# Editing a helical minibinder against a Cellulomonadaceae PE domain protein

The target was a PE domain-containing protein from Cellulomonadaceae, possibly a single domain of it: MTQVRVELDALRRAASEHQAIADSYAAVESQRLAADLPRGSLGKLPQADEVQAAFDARYQGLGEALAALQEIYRNIGDGLVATADGYATGDDSVSALLTQLQARL

The starting binder was a 73-residue design with two helices: ESIKEIIKKLKEIIKNVDNAQEKNDDSIEDIEEQGGGLDEEIVKKLIKISKKAGDIVKDLKKLVEKIEKILKQ

Predicted starting complex, target first:
């Protein structure tokens, strides 16, 4: 009884921690969207065009990486919530799943 | 000036990505050491994409320095 509640609390804490990491990446993505380097900011020289293009490629690539990291952490967190919720509603079947999860830790 | 303001925002983004990456690194270490019950394929994907984000940020730091040198000319 007390040991089961401690393990349920640990699952929900882990879920929150992973969702918080996803939220951190989402917040950075919002900041990235506000900090685009406007076309022409570096003038019309050929060197400025190359620096702008390199920036644009990294800006786009960073957005893709942030979205993927957010998605991965969100899925991990949501999966941990689903495991914890299943345990709270089904004693015998969830106890078997929780034991299996702990064995894999 | 407008370009200087954009550079300041980019430096803040770089800093905040570095902070998020520290939490990410801690999470990966915990998962690998304690076994977080995660599929090995998910952990490999997480490590790969984390490295990609870190490499992009490193390149952005270099580009910001180059832009700052151009602005000082």
């Amino acid at each position: 009884m007390t040991q089961v509640r401690v393990e349920l609390d640990a699952l929900r804490r882990a879920a929150s921690e992973h969702q918080a990491i996803a939220d951190s990446y989402a917040a950075v993505e919002s900041q990235r969207l506000a900090a685009d380097l406007p076309r022409g900011s570096l003038g019309k020289l050929p060197q400025a065009d190359e620096v702008q293009a390199a920036f644009d490629a990294r800006y786009q690539g960073l957005g893709e990486a942030l979205a993927a990291l957010q998605e991965i952490y969100r899925n991990i967190g949501d999966g941990l919530v689903a495991t914890a919720d299943g345990y709270a509603t089904g004693d015998d079947s969830v106890s078997a799943l929780l034991t299996q999860l702990q064995a894999r830790l | 000036e407008s370009i200087k303001e954009i550079i300041k925002k980019l430096k803040e983004i770089i800093k905040n990505v570095d902070n998020a990456q520290e939490k990410n690194d801690d999470s990966i270490e915990d998962i690998e050491e304690q076994g977080g019950g995660l599929d090995e394929e998910i952990v490999k994907k997480l490590i790969k994409i984390s490295k990609k984000a870190g490499d992009i940020v490193k390149d952005l730091k270099k580009l910001v320095e180059k832009i700052e040198k151009i602005l000082k000319q």

The site was largely helical. Binder helix 1 ran along target Y25, V28, Q31, R32 and A35, and its N-terminal end met a target loop containing L37 and S41. Binder helix 2 followed a mostly nonpolar stretch from target I76, Y73 and I72, past L69, A65 and R58, to F55 and V51.

All structures and binding effects described here were computed, and none was measured. Each variant was made from, and compared with, the best design up to that point, called the parent sequence. Edits always refer to binder residues.

## The contacts at target Y73 and R58

The first variant combined N24L and S27G in helix 1, and it came out behind in the prediction. Binder N24 had rested against target Y73 and hydrogen-bonded to it, while binder S27 had only grazed target H18, I21 and Y73. The variant could not be placed on the target with confidence, so its contacts are unknown. Leucine cannot make the side-chain hydrogen bond and glycine tends to destabilize helices, so either edit could have been responsible. Neither was kept.

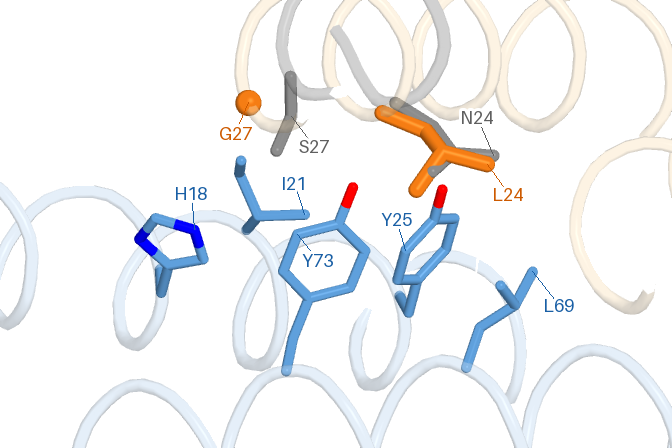
Binder edits N24L and S27G near target H18, I21, Y25, L69 and Y73, with old side chains in gray, new ones in orange and target residues in blue. Only one of the repeated predictions is pictured each time, with dashes for its possible hydrogen bonds; the text counts only contacts that most of the models share.

D59E, in helix 2, left predicted affinity about the same. Like the aspartate, the longer glutamate lay against target R58 and formed a salt bridge with it. The flexible arginine apparently accommodated either acid, and the parent sequence was retained.

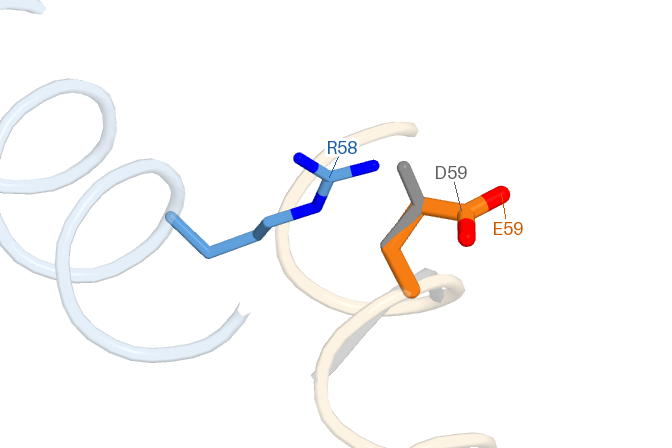
Binder edit D59E beside target R58.

L63I, one turn further along, outperformed the parent sequence in silico. Leucine had contacted target A54 and F55, and isoleucine kept both while also reaching R58. The two side chains are the same size, so the gain probably came from shape, with branching nearer the backbone suiting this patch. I63 was carried forward.

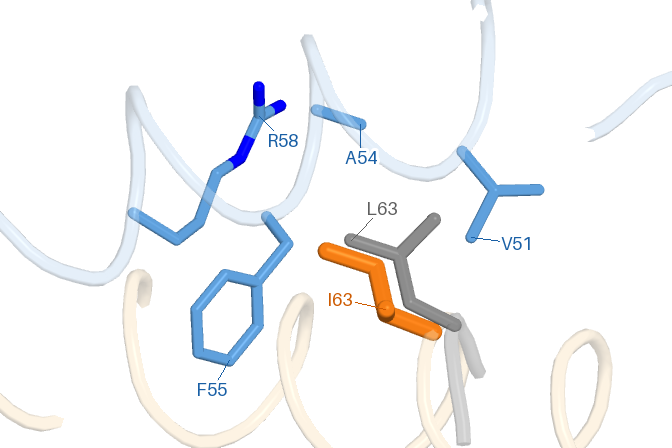
Binder edit L63I among target V51, A54, F55 and R58.

## The center of the interface, around target V28 and L69

The next variant carried I13N and A20L in helix 1 and A53I in helix 2, and it came out far ahead in the prediction. Binder N13 kept the isoleucine's contacts with target Q31 and R32 and added a hydrogen bond to the backbone of V28. Binder A20 had touched target Y25, whereas L20 spread across S24, Y25 and V28. Binder A53 had scarcely reached target A65 and L69, but I53 sat against both and against L66. Binder S27 also gained a hydrogen bond to target Y73, while a few contacts elsewhere were lost.

Replacing alanines with larger nonpolar residues plausibly filled empty space, although the variant did not separate the three effects. All three edits entered the parent sequence.

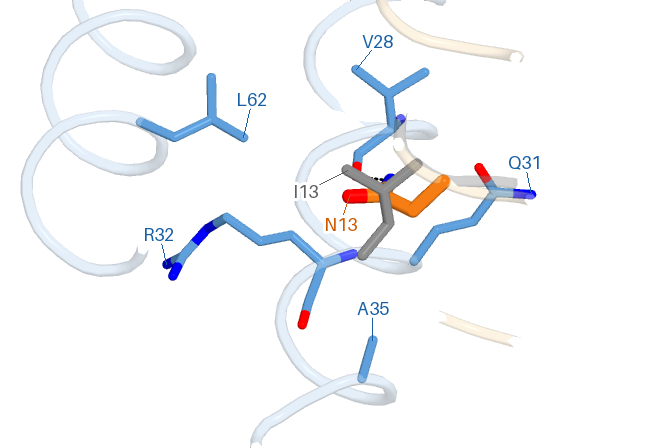
Binder edit I13N with target V28, Q31, R32, A35 and L62.

With V17I, in helix 1, predicted affinity was higher. Both side chains contacted target V28, so the slightly larger isoleucine may simply have fitted that surface more closely. Elsewhere, binder N13 added a hydrogen bond to the backbone of target R32, and binder I3 regained contact with target L42. I17 was kept.

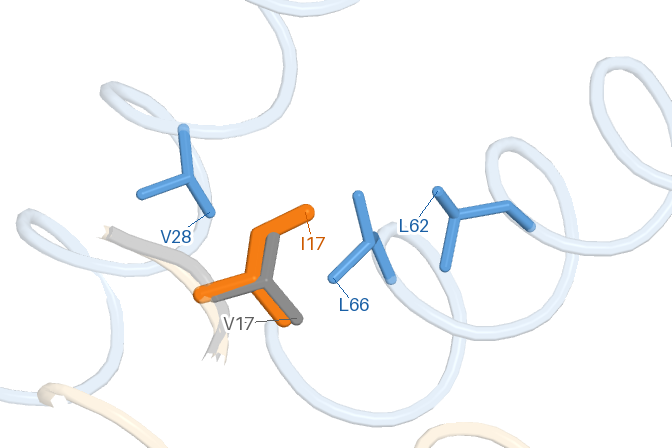
Binder edit V17I near target V28, L62 and L66.

The Q21D variant scored below the parent sequence. Binder Q21, in helix 1, had hydrogen-bonded to target Y25, which the aspartate hardly reached. Binder S27 also lost target Y73 and binder I53 lost target L69, although binder I17 gained target L62 and L66. The shorter, charged side chain was probably a poor substitute for a neutral amide next to the tyrosine, and Q21 stayed.

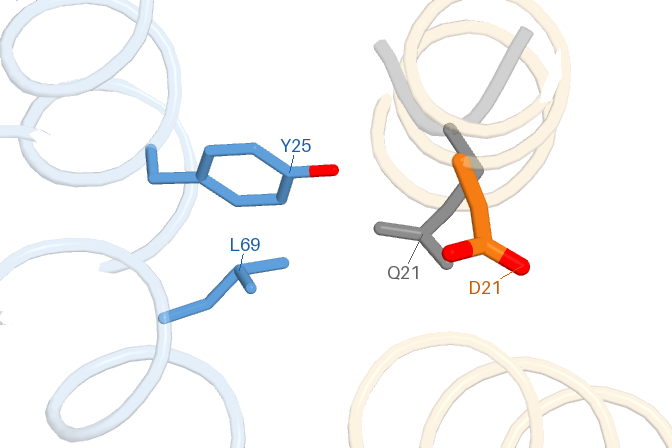
Binder edit Q21D near target Y25 and L69.

Combining E1K, I17Y and K23H gave a variant that underperformed by a wide margin in silico. At the binder's N terminus, E1 had brushed target A34, and K1 made no lasting contact. Binder Y17 extended beyond target V28 to R32 and L62, and binder H23 lay against target Y25, where the lysine had only skimmed target I21. Contacts near the start of helix 1 rearranged, and binder N13 lost its hydrogen bond to the backbone of target V28. The bulky tyrosine may have displaced the helix, but its effect was not isolated. All three edits were discarded.

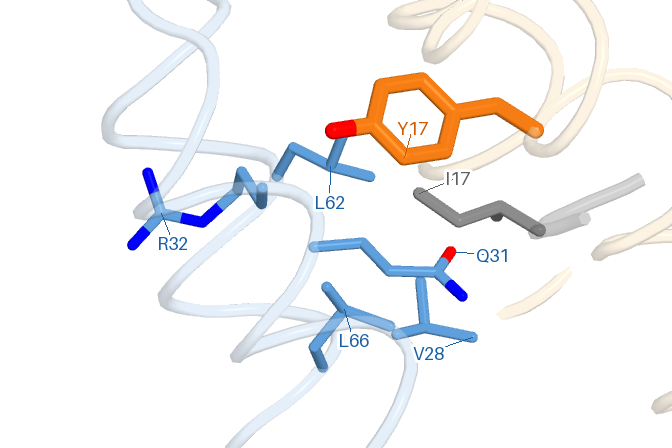
Binder edit I17Y among target V28, Q31, R32, L62 and L66.

## The flanks, at target A35, F55 and I76

For K9F, I63L and I70S together, predicted affinity was much lower. In helix 1, F9 contacted target Q31 and A34 as well as the A35 that lysine had touched. In helix 2, L63 again failed to reach target R58, and S70 met target L45, where isoleucine had been in faint contact with target V51. Binder N13 again lost its bond to the target V28 backbone. Since I63 had earlier been favored on its own, its reversal probably contributed, but the shares of the other edits are unknown. The parent sequence was unchanged.

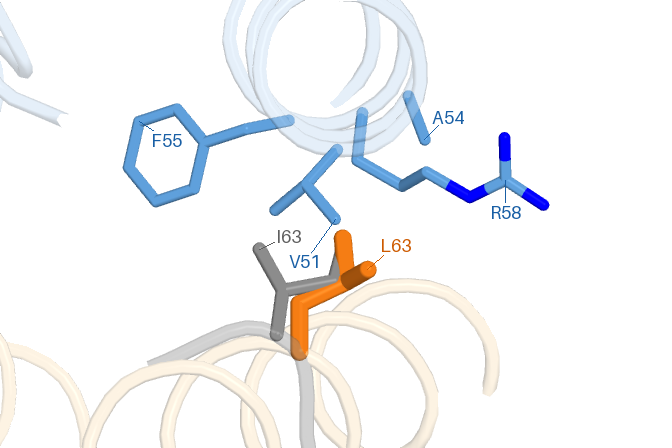
Binder edit I63L with target V51, A54, F55 and R58.

A variant with Q34S, I42L and L46V came out behind in the prediction. At the end of helix 1, binder Q34 had touched target L105, while S34 met target R104 and made a backbone hydrogen bond to it. In helix 2, L42 added target I72 to the existing I76 contact. Binder L46 had covered target I72 and Y73, but the shorter V46 contacted L69 instead, and binder S27 lost its hydrogen bond to target Y73. Poorer coverage of that tyrosine is one possible explanation. None of the edits was adopted.

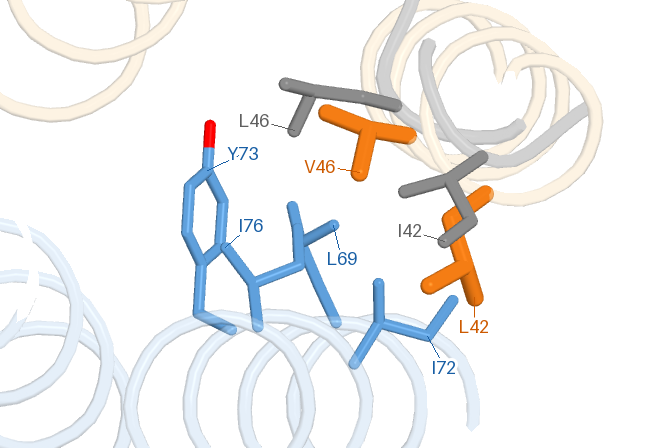
Binder edits L46V and I42L near target L69, I72, Y73 and I76.

K9V alone underperformed the parent sequence in silico. The lysine had lain against target A35, whereas valine touched A34. Binder I3 lost target L42, and binder N13 lost its bond to the target R32 backbone. Valine is less favorable in helices than lysine and may have disturbed this end of helix 1, so K9 remained.

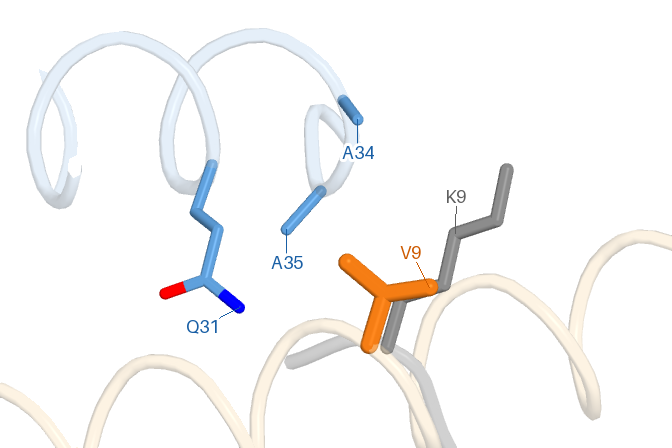
Binder edit K9V beside target Q31, A34 and A35.

## Helix 1 at target Q31 and the rim of the site

Pairing N13T with I17V lowered predicted affinity. Binder T13 still touched target Q31 and R32, but lacked the asparagine's hydrogen bonds to Q31 and to the backbone of V28 and R32. Binder V17 had almost no contact with target V28. The earlier comparison of valine and isoleucine made position 17 a likely contributor, while the cost of T13 could not be judged from this pair. Both edits were dropped.

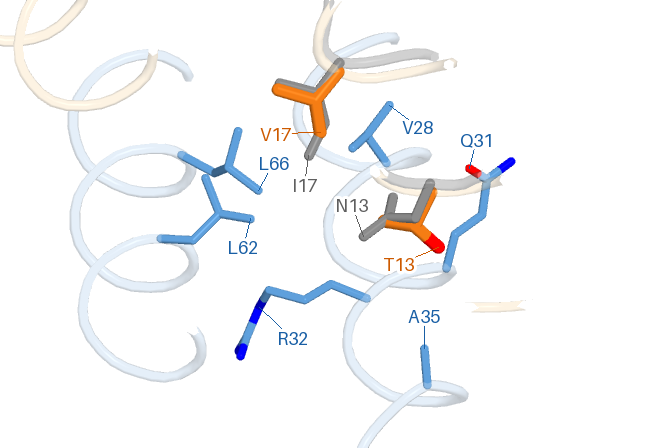
Binder edits N13T and I17V near target V28, Q31, R32, A35, L62 and L66.

I42S scored about level with the parent sequence. Binder I42 had contacted target I76, while serine made no persistent target contact, and binder L46 lost target I72. These contacts at the edge of the site apparently added little. The edit was not carried forward.

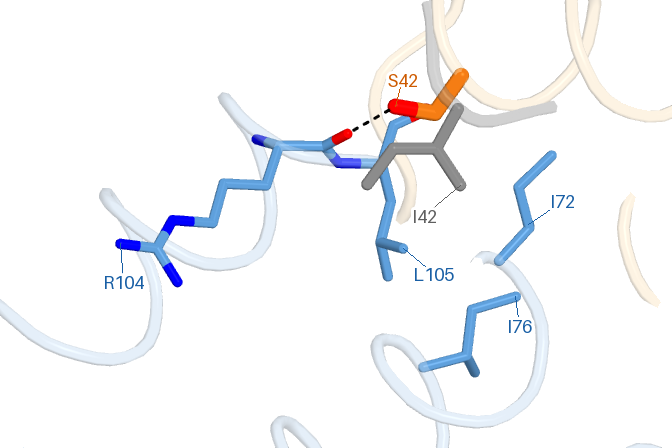
Binder edit I42S with target I72, I76, R104 and L105.

I31Q, late in helix 1, also made little difference in the prediction. The isoleucine had only just reached target H18, and glutamine held no steady contact, as might be expected of a peripheral position. Binder N24 gained a hydrogen bond to target Y25 while binder S27 lost its own to target Y73, suggesting that the latter bond was not essential. The parent sequence stood.

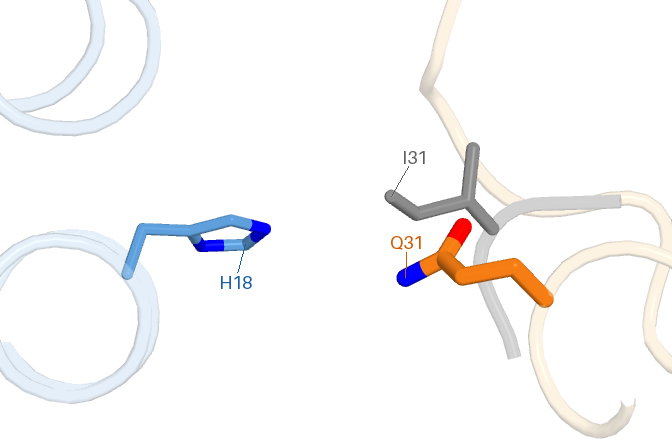
Binder edit I31Q near target H18.

## The target loop and the surfaces at A68 and V28

The variant with I3P and I49V scored above the parent sequence. Binder I3 had touched target L37, S41 and L42, whereas P3 kept only S41. Proline is often tolerated in the first turn of a helix. In helix 2, V49 retained target A65, A68 and L69 and added I72, despite being smaller than isoleucine. Along the same helix, binder K45 gained target I72, binder I67 gained target F55 and binder I70 gained target L42. Helix 2 may have settled closer to the target, though neither edit was tested alone. Both were carried forward.

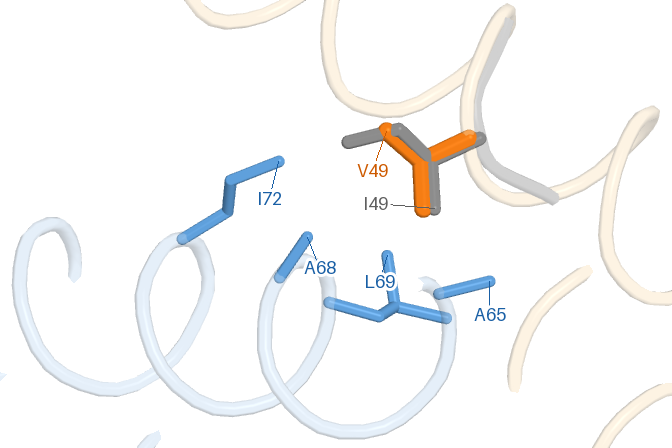
Binder edit I49V among target A65, A68, L69 and I72.

N13T by itself left predicted affinity essentially unchanged. Threonine again kept the contacts with target Q31 and R32 and gave up the asparagine's hydrogen bonds. Those bonds therefore seemed dispensable, perhaps because they merely replaced bonds to water. This pointed to I17V as the main cost in the earlier pair, although the parent sequence had since changed. N13 was retained.

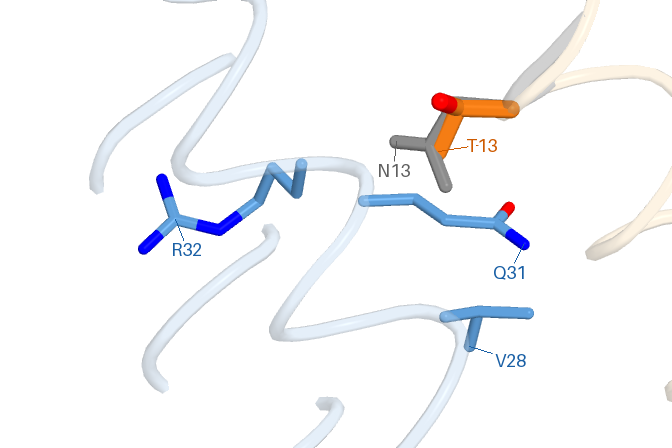
Binder edit N13T with target V28, Q31 and R32.

L20F with I70V came out far behind in the prediction. Binder F20 touched the same target residues as leucine (S24, Y25 and V28) and added a backbone hydrogen bond to Y25. Binder I70 had contacted target L42, A48 and V51, but V70 exchanged these for L45. Binder K45 also lost target I72, and binder I67 lost target F55. Crowding by the aromatic ring, looser contact at the end of helix 2, or both could explain the result. Neither edit was kept.

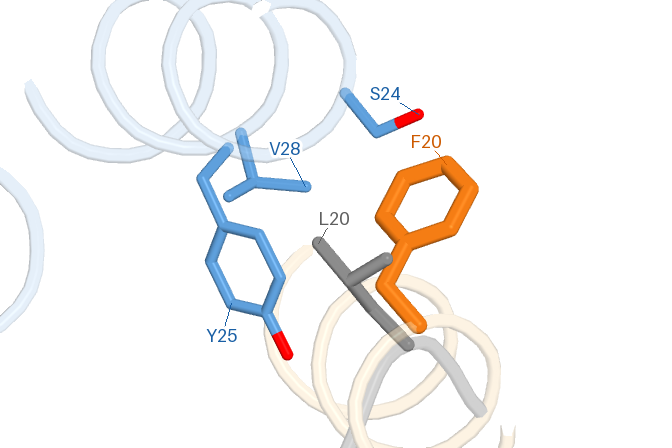
Binder edit L20F against target S24, Y25 and V28.

## The final design and the target's preferences

The best design overall carried I3P, I13N, V17I, A20L, I49V, A53I and L63I. It came out far ahead of the starting binder in the prediction, and its interface was modelled with confidence.

Its sequence was: ESPKEIIKKLKENIKNIDNLQEKNDDSIEDIEEQGGGLDEEIVKKLIKVSKKIGDIVKDLKKIVEKIEKILKQ

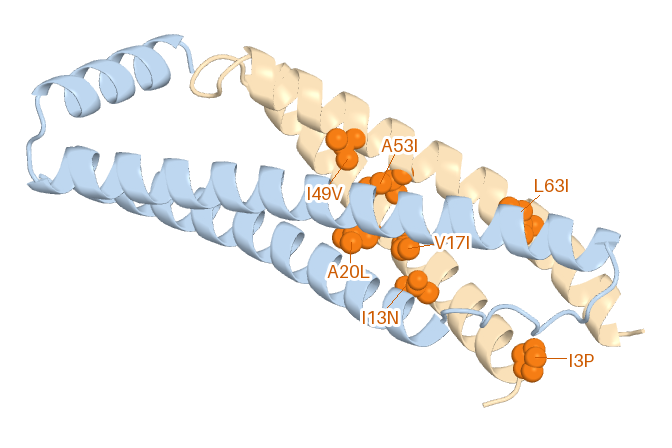
The final complex, with the target in pale blue, the binder in pale orange and side chains that differ from the start as orange spheres.

The predictions favored closely fitted aliphatic side chains along both binder helices. Single edits supported binder I17 against target V28 and binder I63 against target A54, F55 and R58. Binder L20 at target S24, Y25 and V28, and binder V49 and I53 around target A65 and L69, were favored only as parts of combined edits. Binder L46 at target I72 and Y73, and binder I70 at target L42, A48 and V51, were changed only in combinations that scored lower.

Among polar residues, the predictions favored binder Q21 beside target Y25 and K9 beside target A35, with weaker evidence for N24 and S27 at target Y73. Either acid served at binder position 59 opposite target R58, as did asparagine or threonine at position 13. Peripheral binder positions 31 and 42 tolerated polar replacements.

The predictions disfavored aspartate at binder position 21, valine at 9 or 17, and leucine at 63. Aromatic residues at binder positions 9, 17 and 20 appeared only in variants that fell far behind, though always alongside other edits. Added contacts and hydrogen bonds did not reliably raise predicted affinity, and side-chain shape appeared to matter more than bulk.